Substitutions in a minibinder against a bacterial polyketide cyclase

Target, a bacterial polyketide cyclase: MLEERAHVAAPASVAWSLLTDTQTWPRWGPSVRGVDTPSRFIGAGVRGRVQTAIGLWLPFEVDDWEPGAYWHWRVGGVAATGHRVNPLDATSCEVVLTMPAWAPFYRPVCRVAIDRIARLAAVQTAARRH

Starting binder: MSKKKTKAEEKWVFDNLIRESNKFLPGKDRLIRRIIEFLKKSYEALSEENKQQMYNFLRSMVLTEMEENAKREAEQ

Modelled complex:
């Protein structure tokens, strides 16, 4: 299992919102062009489709769900990424993305994604304080 | 009845990844081929267990797009 981690200058709830709000996924997920789901926010057992960077679609299912903390999904019938938010204090958290061993090529995609999440969360938090 | 993917099935998947992607991203053949060649290199370096997982993933992508294309054609 491979991991990427980032310190995020935002409350855990802000990072969690980005991870679970499907409308934001194309803004931070470089492999995501679009999402087709029954609801804007994912949750336990949610099924949908995700459009990849090369335009092709894959079915997905959220197969592990810990509200506010962690979710994992299966994509195209196989275990895919895990997404964790660890609060550090009231204004900061750690985001962890995990990848299965069969997808080492996905590590640079996750690095870009996690850096974008950190940037979006920090900007959103700073705007609210100003 | 196949319990394990064959070399012919692997070739079919990679060929169709290119073919189906070209329908969506016309004019980007070099980019699509570069991405697919990268995926092939990663695939070939995996253990047999991990190859089966990656194969299933890529095959699902091809089949999903074929289903979408069939729907679009039926709606015309």
């Amino acid at each position: 299992m491979l991991e990427e981690r980032a310190h995020v200058a935002a409350p855990a709830s802000v990072a969690w919102s980005l991870l679970t709000d499907t409308q934001t996924w194309p803004r931070w997920g470089p492999s995501v062009r679009g999402v087709d789901t029954p609801s804007r926010f994912i949750g336990a057992g949610v099924r949908g489709r995700v459009q990849t960077a090369i335009g092709l679609w894959l079915p997905f299912e959220v197969d592990d769900w810990e509200p506010g903390a962690y979710w994992h999904w299966r994509v195209g019938g196989v275990a895919a990424t895990g997404h964790r938010v660890n609060p550090l204090d009231a204004t900061s958290c750690e985001v962890v993305l995990t990848m299965p061993a069969w997808a080492p090529f996905y590590r640079p995609v996750c690095r870009v994604a996690i850096d974008r999440i950190a940037r979006l969360a920090a900007v959103q938090t700073a705007a609210r304080r100003h | 009845m196949s319990k394990k993917k064959t070399k012919a099935e692997e070739k079919w998947v990679f060929d169709n990844l290119i073919r189906e992607s070209n329908k969506f991203l016309p004019g980007k053949d070099r980019l699509i081929r570069r991405i697919i060649e990268f995926l092939k290199k990663s695939y070939e370096a995996l253990s047999e267990e991990n190859k089966q997982q990656m194969y299933n993933f890529l095959r699902s992508m091809v089949l999903t797009e074929m289903e979408e294309n069939a729907k679009r054609e039926a709606e015309q």

Every structure and binding outcome described here came from computation, not experiment.

1. The first round made the substitution N56K in the binder's third helix, where Asn56 only grazed target Gly76 and Val78. The variant was predicted to be strongly affinity-enhancing and became the best design so far. Lys56 rested against target Val78, probably because its longer hydrocarbon stem could reach the valine. Elsewhere, binder Asn50 gained a hydrogen bond to the backbone of target Ala101, while binder Leu39 left target Phe105.

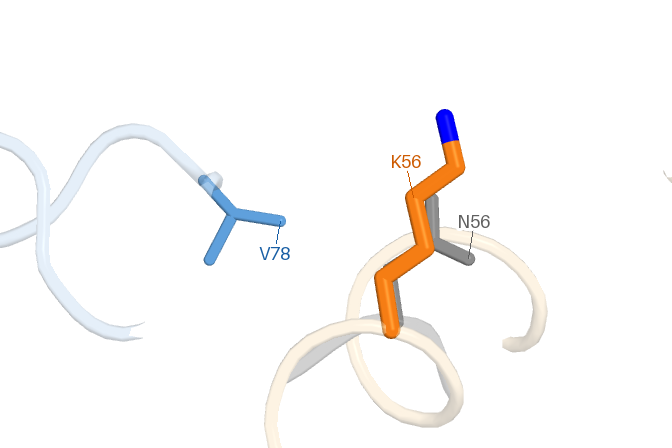
N56K beside target Val78, with the old side chain in gray, the new one in orange and the target in blue. These views use one predicted model apiece and draw its polar contacts as dashes; the text goes by what most predictions agree on, which may be fewer bonds.

2. M54L replaced a third-helix methionine lying against target Trp102 and Phe105. Predicted binding under M54L was impaired, and the substitution was dropped. Leucine touched the same two rings, so the contacts did not explain the loss; its branched shape may have fitted them less well.

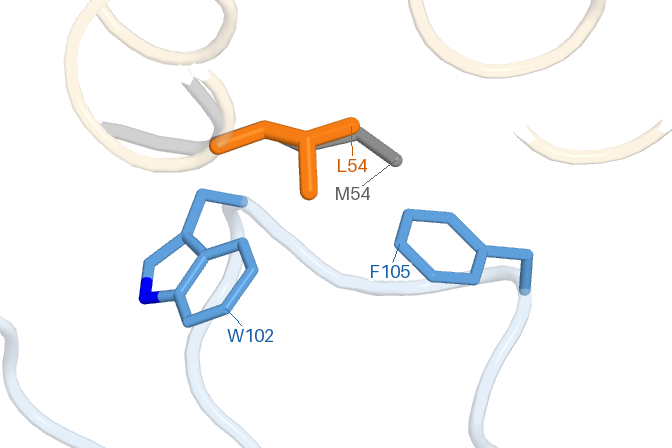
M54L with target Trp102 and Phe105.

3. S60M and T64Q changed third-helix residues that touched target Gly76 and Trp57, respectively. The pair appeared to impair modelled binding and was discarded. Met60 stayed on Gly76, while Gln64 met target Pro59 instead of Trp57. Binder Lys56 lost target Val78 and binder Phe57 lost target Val75, suggesting that the longer side chains unsettled the helix.

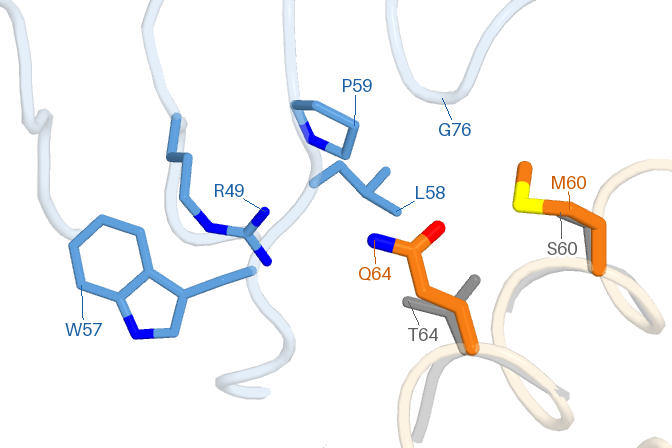
S60M and T64Q near target Trp57, Pro59 and Gly76, with the old binder laid onto the new pose.

4. I36W altered a second-helix residue that brushed target Ile54, and M54E replaced the methionine on target Trp102 and Phe105. Taken together, they were predicted to disfavor binding and were not kept. Trp36 leaned on target Ile54, but binder Glu54 lost Phe105, and binder Ser21 lost its hydrogen bond to the target's Ile54 backbone. A charge beside aromatic rings was plausibly costly, though either substitution could have been responsible.

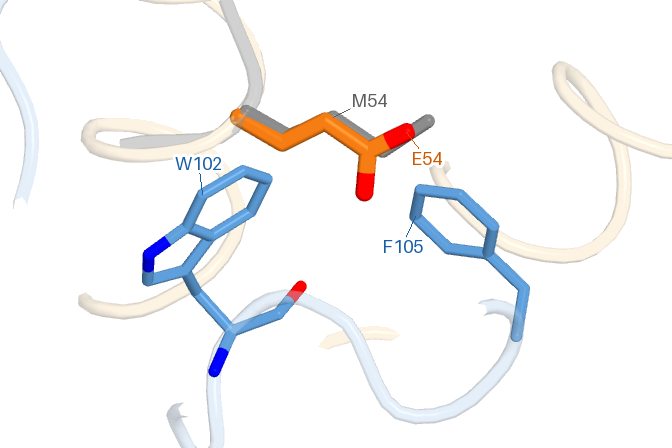
M54E with target Trp102 and Phe105.

5. N50D replaced the asparagine that bonded to target Ala101 and touched target Trp102, while S60A replaced the serine on target Gly76. The variant was predicted to be strongly affinity-lowering and was rejected. Both new residues kept their packing, but the hydrogen bond disappeared. Aspartate's negative charge may have sat poorly near a backbone carbonyl, or the missing serine hydroxyl may have mattered.

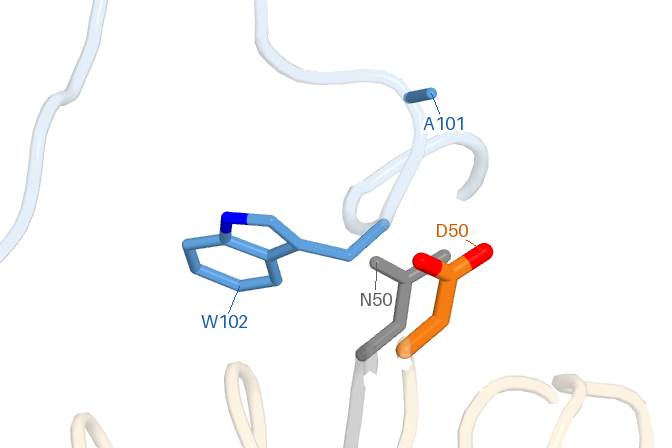
N50D with target Ala101 and Trp102.

6. N50R and M54F changed the asparagine on target Ala101 and Trp102 and the methionine on target Trp102 and Phe105. Computed binding was preserved, leaving the best design so far unchanged. Arg50 kept the backbone hydrogen bond and added packing against Ala101, while Phe54 touched both rings. Each replacement seemed able to do its predecessor's job.

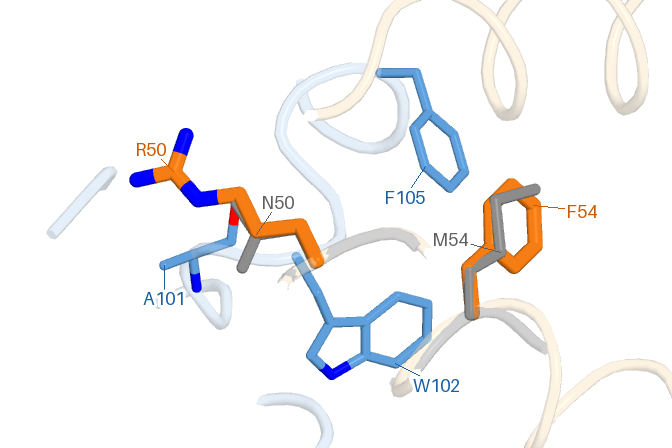
N50R and M54F with target Ala101, Trp102 and Phe105.

7. I36Q changed the isoleucine that skimmed target Ile54, and L46R changed a loop leucine resting on target Pro104. The pair appeared to impair predicted binding severely and was dropped. Gln36 made no lasting contact, and Arg46 only grazed target Trp102, Pro104 and Phe105. This nonpolar patch probably suited leucine better than a charged residue, although neither substitution was tested alone.

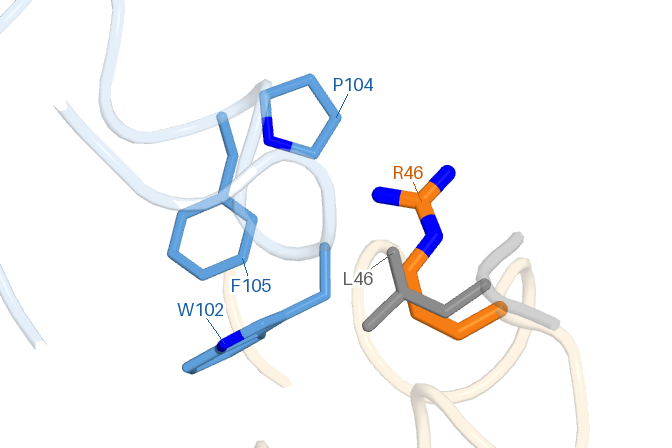
L46R with target Trp102, Pro104 and Phe105.

8. E65I replaced a third-helix glutamate lying against target Leu56. Taken on its own, it was predicted to disfavor binding strongly and was set aside. Ile65 still touched Leu56, but the binder shifted: its Ser21 lost both packing and hydrogen bonding to target Ile54, and its Leu25 left target Arg33. A side chain branched so near the backbone may not have fitted the earlier pose.

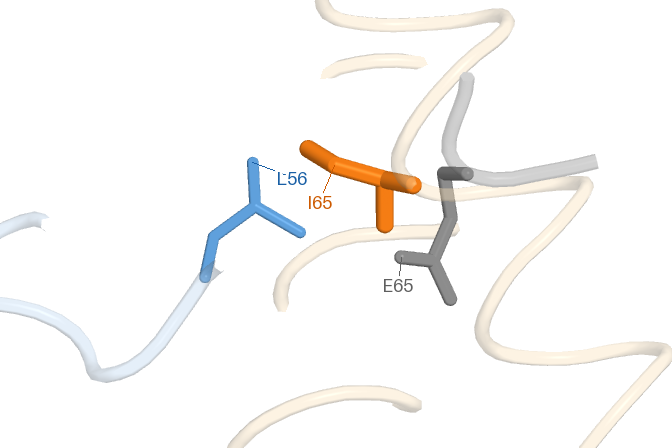
E65I near target Leu56, with the old binder laid onto the new pose.

9. F57D replaced the third-helix phenylalanine nestled among target Leu58, Val75, Val78 and Trp102. The variant was computed to be sharply affinity-lowering and was discarded. No reliable bound arrangement emerged. Aspartate probably left this hydrophobic pocket underfilled while bringing in a charge that was costly to remove from water.

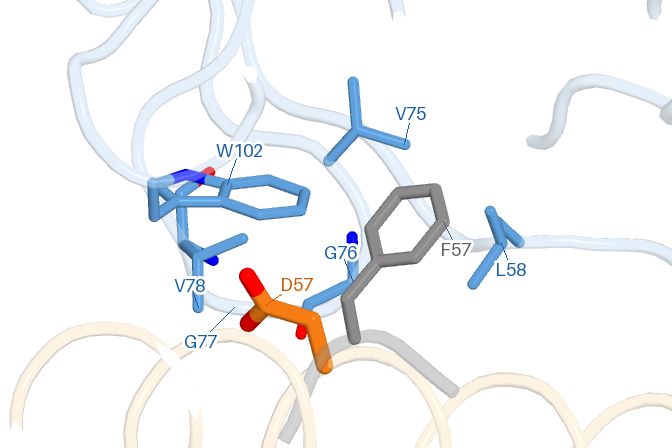
F57D laid onto the earlier design's pose, among target Leu58, Val75, Val78 and Trp102.

10. S21V changed the first-helix serine bonded to the backbone of target Ile54, and I35W changed a second-helix residue touching that same isoleucine. Predicted binding was greatly impaired, and neither was kept. Trp35 still met Ile54, but Val21 only brushed target Leu56, and binder Phe24 and Leu25 lost target Gly55. Losing the hydroxyl, adding a bulky ring, or both may have loosened the hold on this target loop.

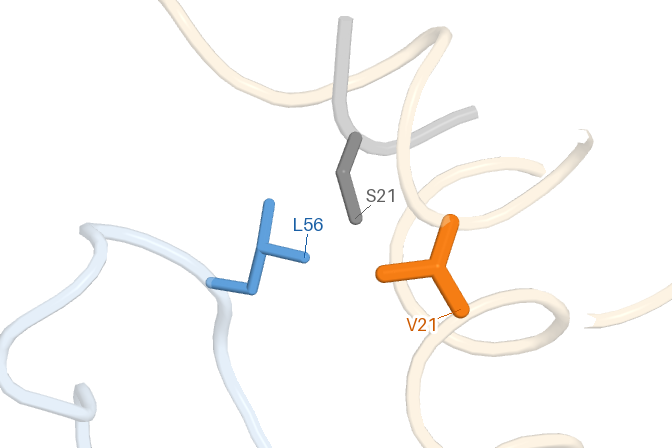
S21V near target Leu56, with the old binder laid onto the new pose.

11. Q53F replaced a third-helix glutamine that touched target Trp102. It appeared to have essentially no effect on modelled binding and was not adopted. Phe53 kept Trp102 and reached target Val78, while binder Asn50 lost its hydrogen bond to target Ala101. The gain and loss may have cancelled, or both may have mattered little.

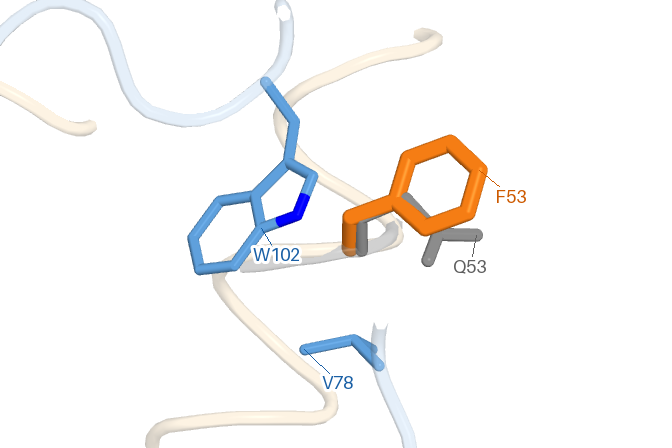
Q53F with target Val78 and Trp102.

12. N50I removed the asparagine on target Ala101 and Trp102, and F57Y added a hydroxyl to the ring among target Leu58, Val75, Val78 and Trp102. Together they were predicted to disfavor binding heavily and were rejected. The binder could not be placed with confidence. A hydroxyl in a nonpolar pocket was a plausible cause, but isoleucine could also have contributed.

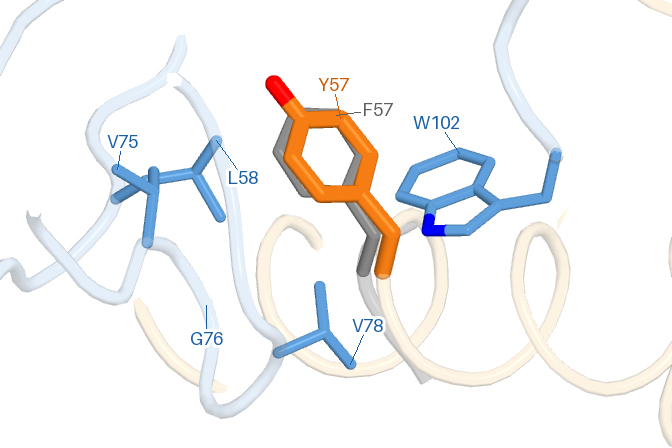
F57Y with target Leu58, Val75, Val78 and Trp102.

13. E65Q exchanged the glutamate on target Leu56 for its neutral amide. The variant was predicted to be affinity-preserving, and the best design so far stood. Gln65 kept the same contact. Set beside E65I, this suggested that shape or polarity mattered more here than charge.

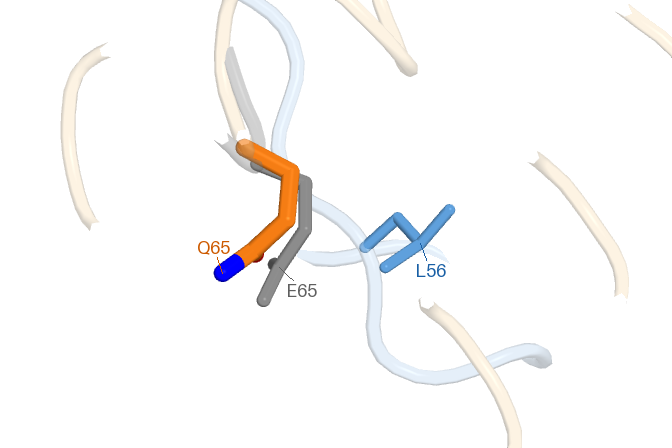
E65Q with target Leu56.

14. L25Q changed a loop leucine touching target Arg33, Ile54 and Gly55, and M54F again replaced the methionine on target Trp102 and Phe105. Modelled binding was preserved, and the pair was not carried forward. Gln25 traded leucine's packing for a hydrogen bond to Arg33, perhaps an even exchange, while binder Phe54 again met both rings.

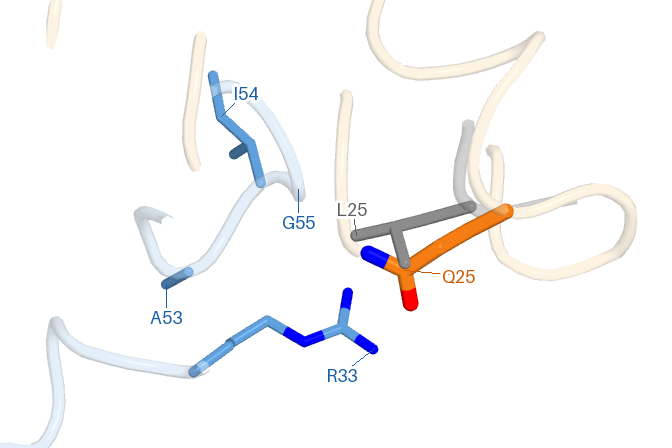
L25Q with target Arg33, Ala53, Ile54 and Gly55.

15. K56L and S60W replaced the lysine on target Val78 and the serine on target Gly76. They appeared to impair computed binding greatly and were dropped. Trp60 spread over target Leu58, Pro59 and Gly76, but binder Leu56 found no stable partner, and binder Phe57 lost target Leu58 and Val75. Tryptophan may have crowded Phe57 away from its pocket, and losing lysine's reach may have added to the cost.

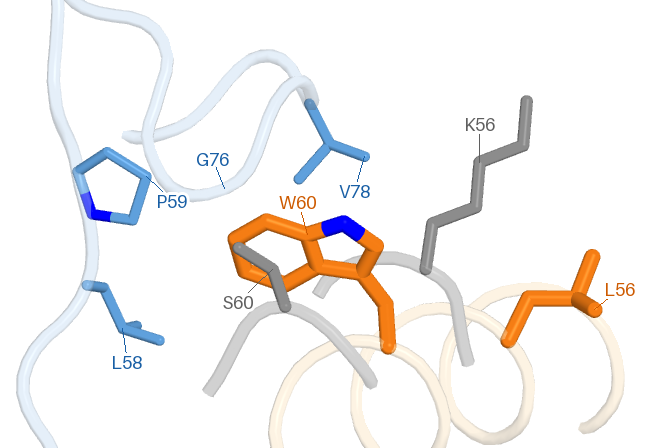
K56L and S60W with target Leu58, Pro59, Gly76 and Val78.

16. F24W enlarged a first-helix ring lying on target Gly55, and F57R replaced the ring among target Leu58, Val75, Val78 and Trp102. As a pair, they were predicted to disfavor binding strongly and were discarded. The model gave no dependable pose. As with F57D, a charge in the hydrophobic pocket was the likely problem, though F24W was not tested separately.

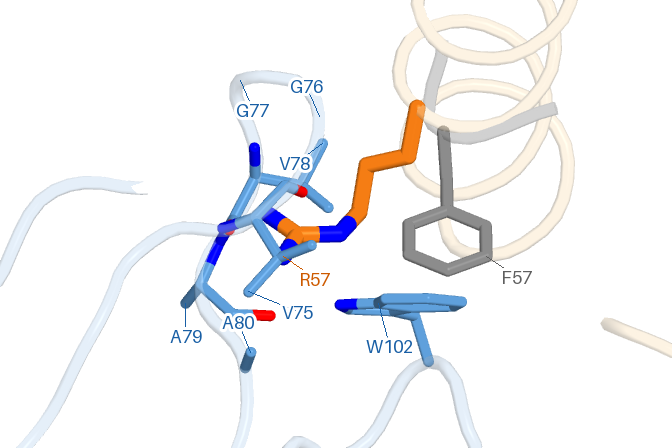
F57R laid onto the earlier design's pose, near target Val75, Val78 and Trp102.

17. E20L and F24S changed first-helix residues resting on target Leu56 and Gly55, respectively. The variant was predicted to be affinity-enhancing, and both substitutions joined N56K in the best design so far. Leu20 stayed on Leu56, while Ser24 touched Gly55 and hydrogen-bonded to its backbone. Leucine probably offered a better nonpolar partner, and serine may have suited the glycine's accessible backbone, but their shares could not be separated.

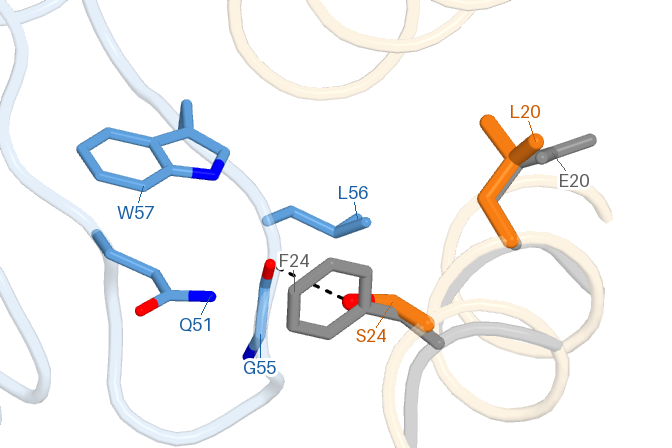
E20L and F24S with target Gly55 and Leu56.

18. N50L replaced the asparagine on target Ala101 and Trp102, and F57L replaced the phenylalanine among target Leu58, Val75, Val78 and Trp102. Predicted binding was preserved, and the best design so far stayed as it was. Binder Leu57 kept all the pocket contacts, and binder Leu50 touched Ala101 and Trp102 without the hydrogen bond. The pocket apparently needed hydrophobic bulk more than an aromatic ring.

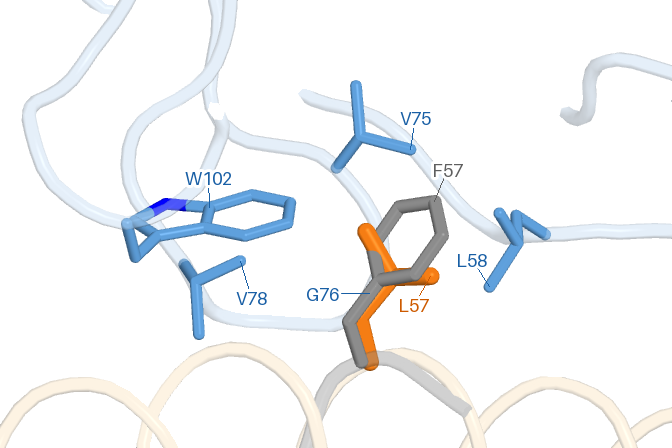
F57L with target Leu58, Val75, Val78 and Trp102.

19. E65Q and E68I replaced two third-helix glutamates, the first touching target Leu56 and the second forming a salt bridge with target Arg49. They appeared to improve modelled binding and were kept. Gln65 added a hydrogen bond to the backbone of target Trp57, and Ile68 lay against Arg49 and Trp57. Binder Thr64 gained target Pro59, while binder Ser24 lost its hydrogen bond. Since E65Q alone had been neutral in an earlier design, isoleucine's packing probably contributed, possibly in concert with glutamine.

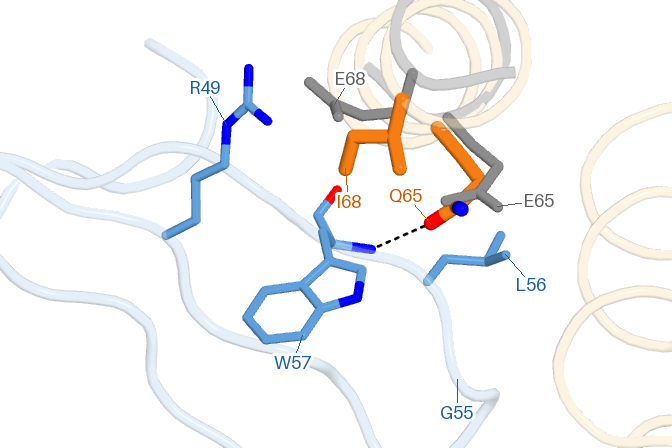
E65Q and E68I with target Arg49, Leu56 and Trp57.

The best design overall carried E20L, F24S, N56K, E65Q and E68I. It was predicted to bind far better than the start, with a confidently modelled interface.

Final binder: MSKKKTKAEEKWVFDNLIRLSNKSLPGKDRLIRRIIEFLKKSYEALSEENKQQMYKFLRSMVLTQMEINAKREAEQ

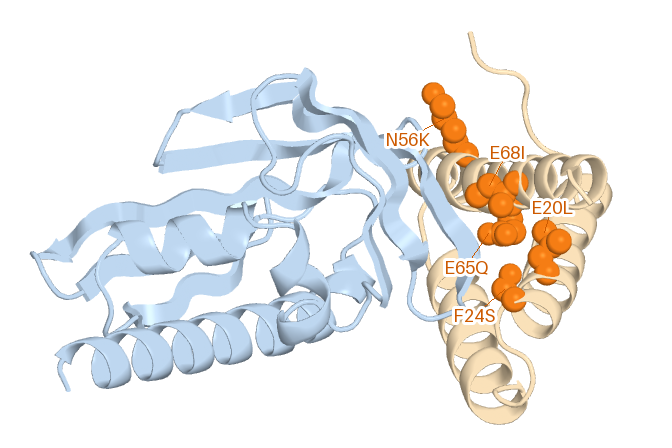
The final complex, with the target in pale blue, the binder in pale orange and the side chains that differ from the start as orange spheres.

The predictions favored a largely hydrophobic interface carried by the binder's third helix. Binder position 57 needed a nonpolar side chain, phenylalanine or leucine, among target Leu58, Val75, Val78 and Trp102. Binder position 54 suited methionine or phenylalanine against target Trp102 and Phe105. Lysine was favored at binder position 56, where it finally touched target Val78 and bonded to the backbone of target Gly77, despite the like charge of target Arg74 nearby.

Around this center, the favored design set binder Leu20 on target Leu56, binder Leu46 on target Pro104, and binder Ile68 on target Arg49 and Trp57. Its polar residues often faced target backbone: binder Ser21 and Gln65 made hydrogen bonds there, and the small binder Ser24 and Ser60 lay against glycines. The hydrogen bond from binder Asn50 appeared dispensable.

The predictions argued most directly against aspartate at binder position 57, isoleucine at 65 and leucine at 54. Paired substitutions also cautioned, with less certainty, against arginine or tyrosine at 57, acidic residues at 50 and 54, arginine at 46, bulky residues at 60, and giving up the serine at 21.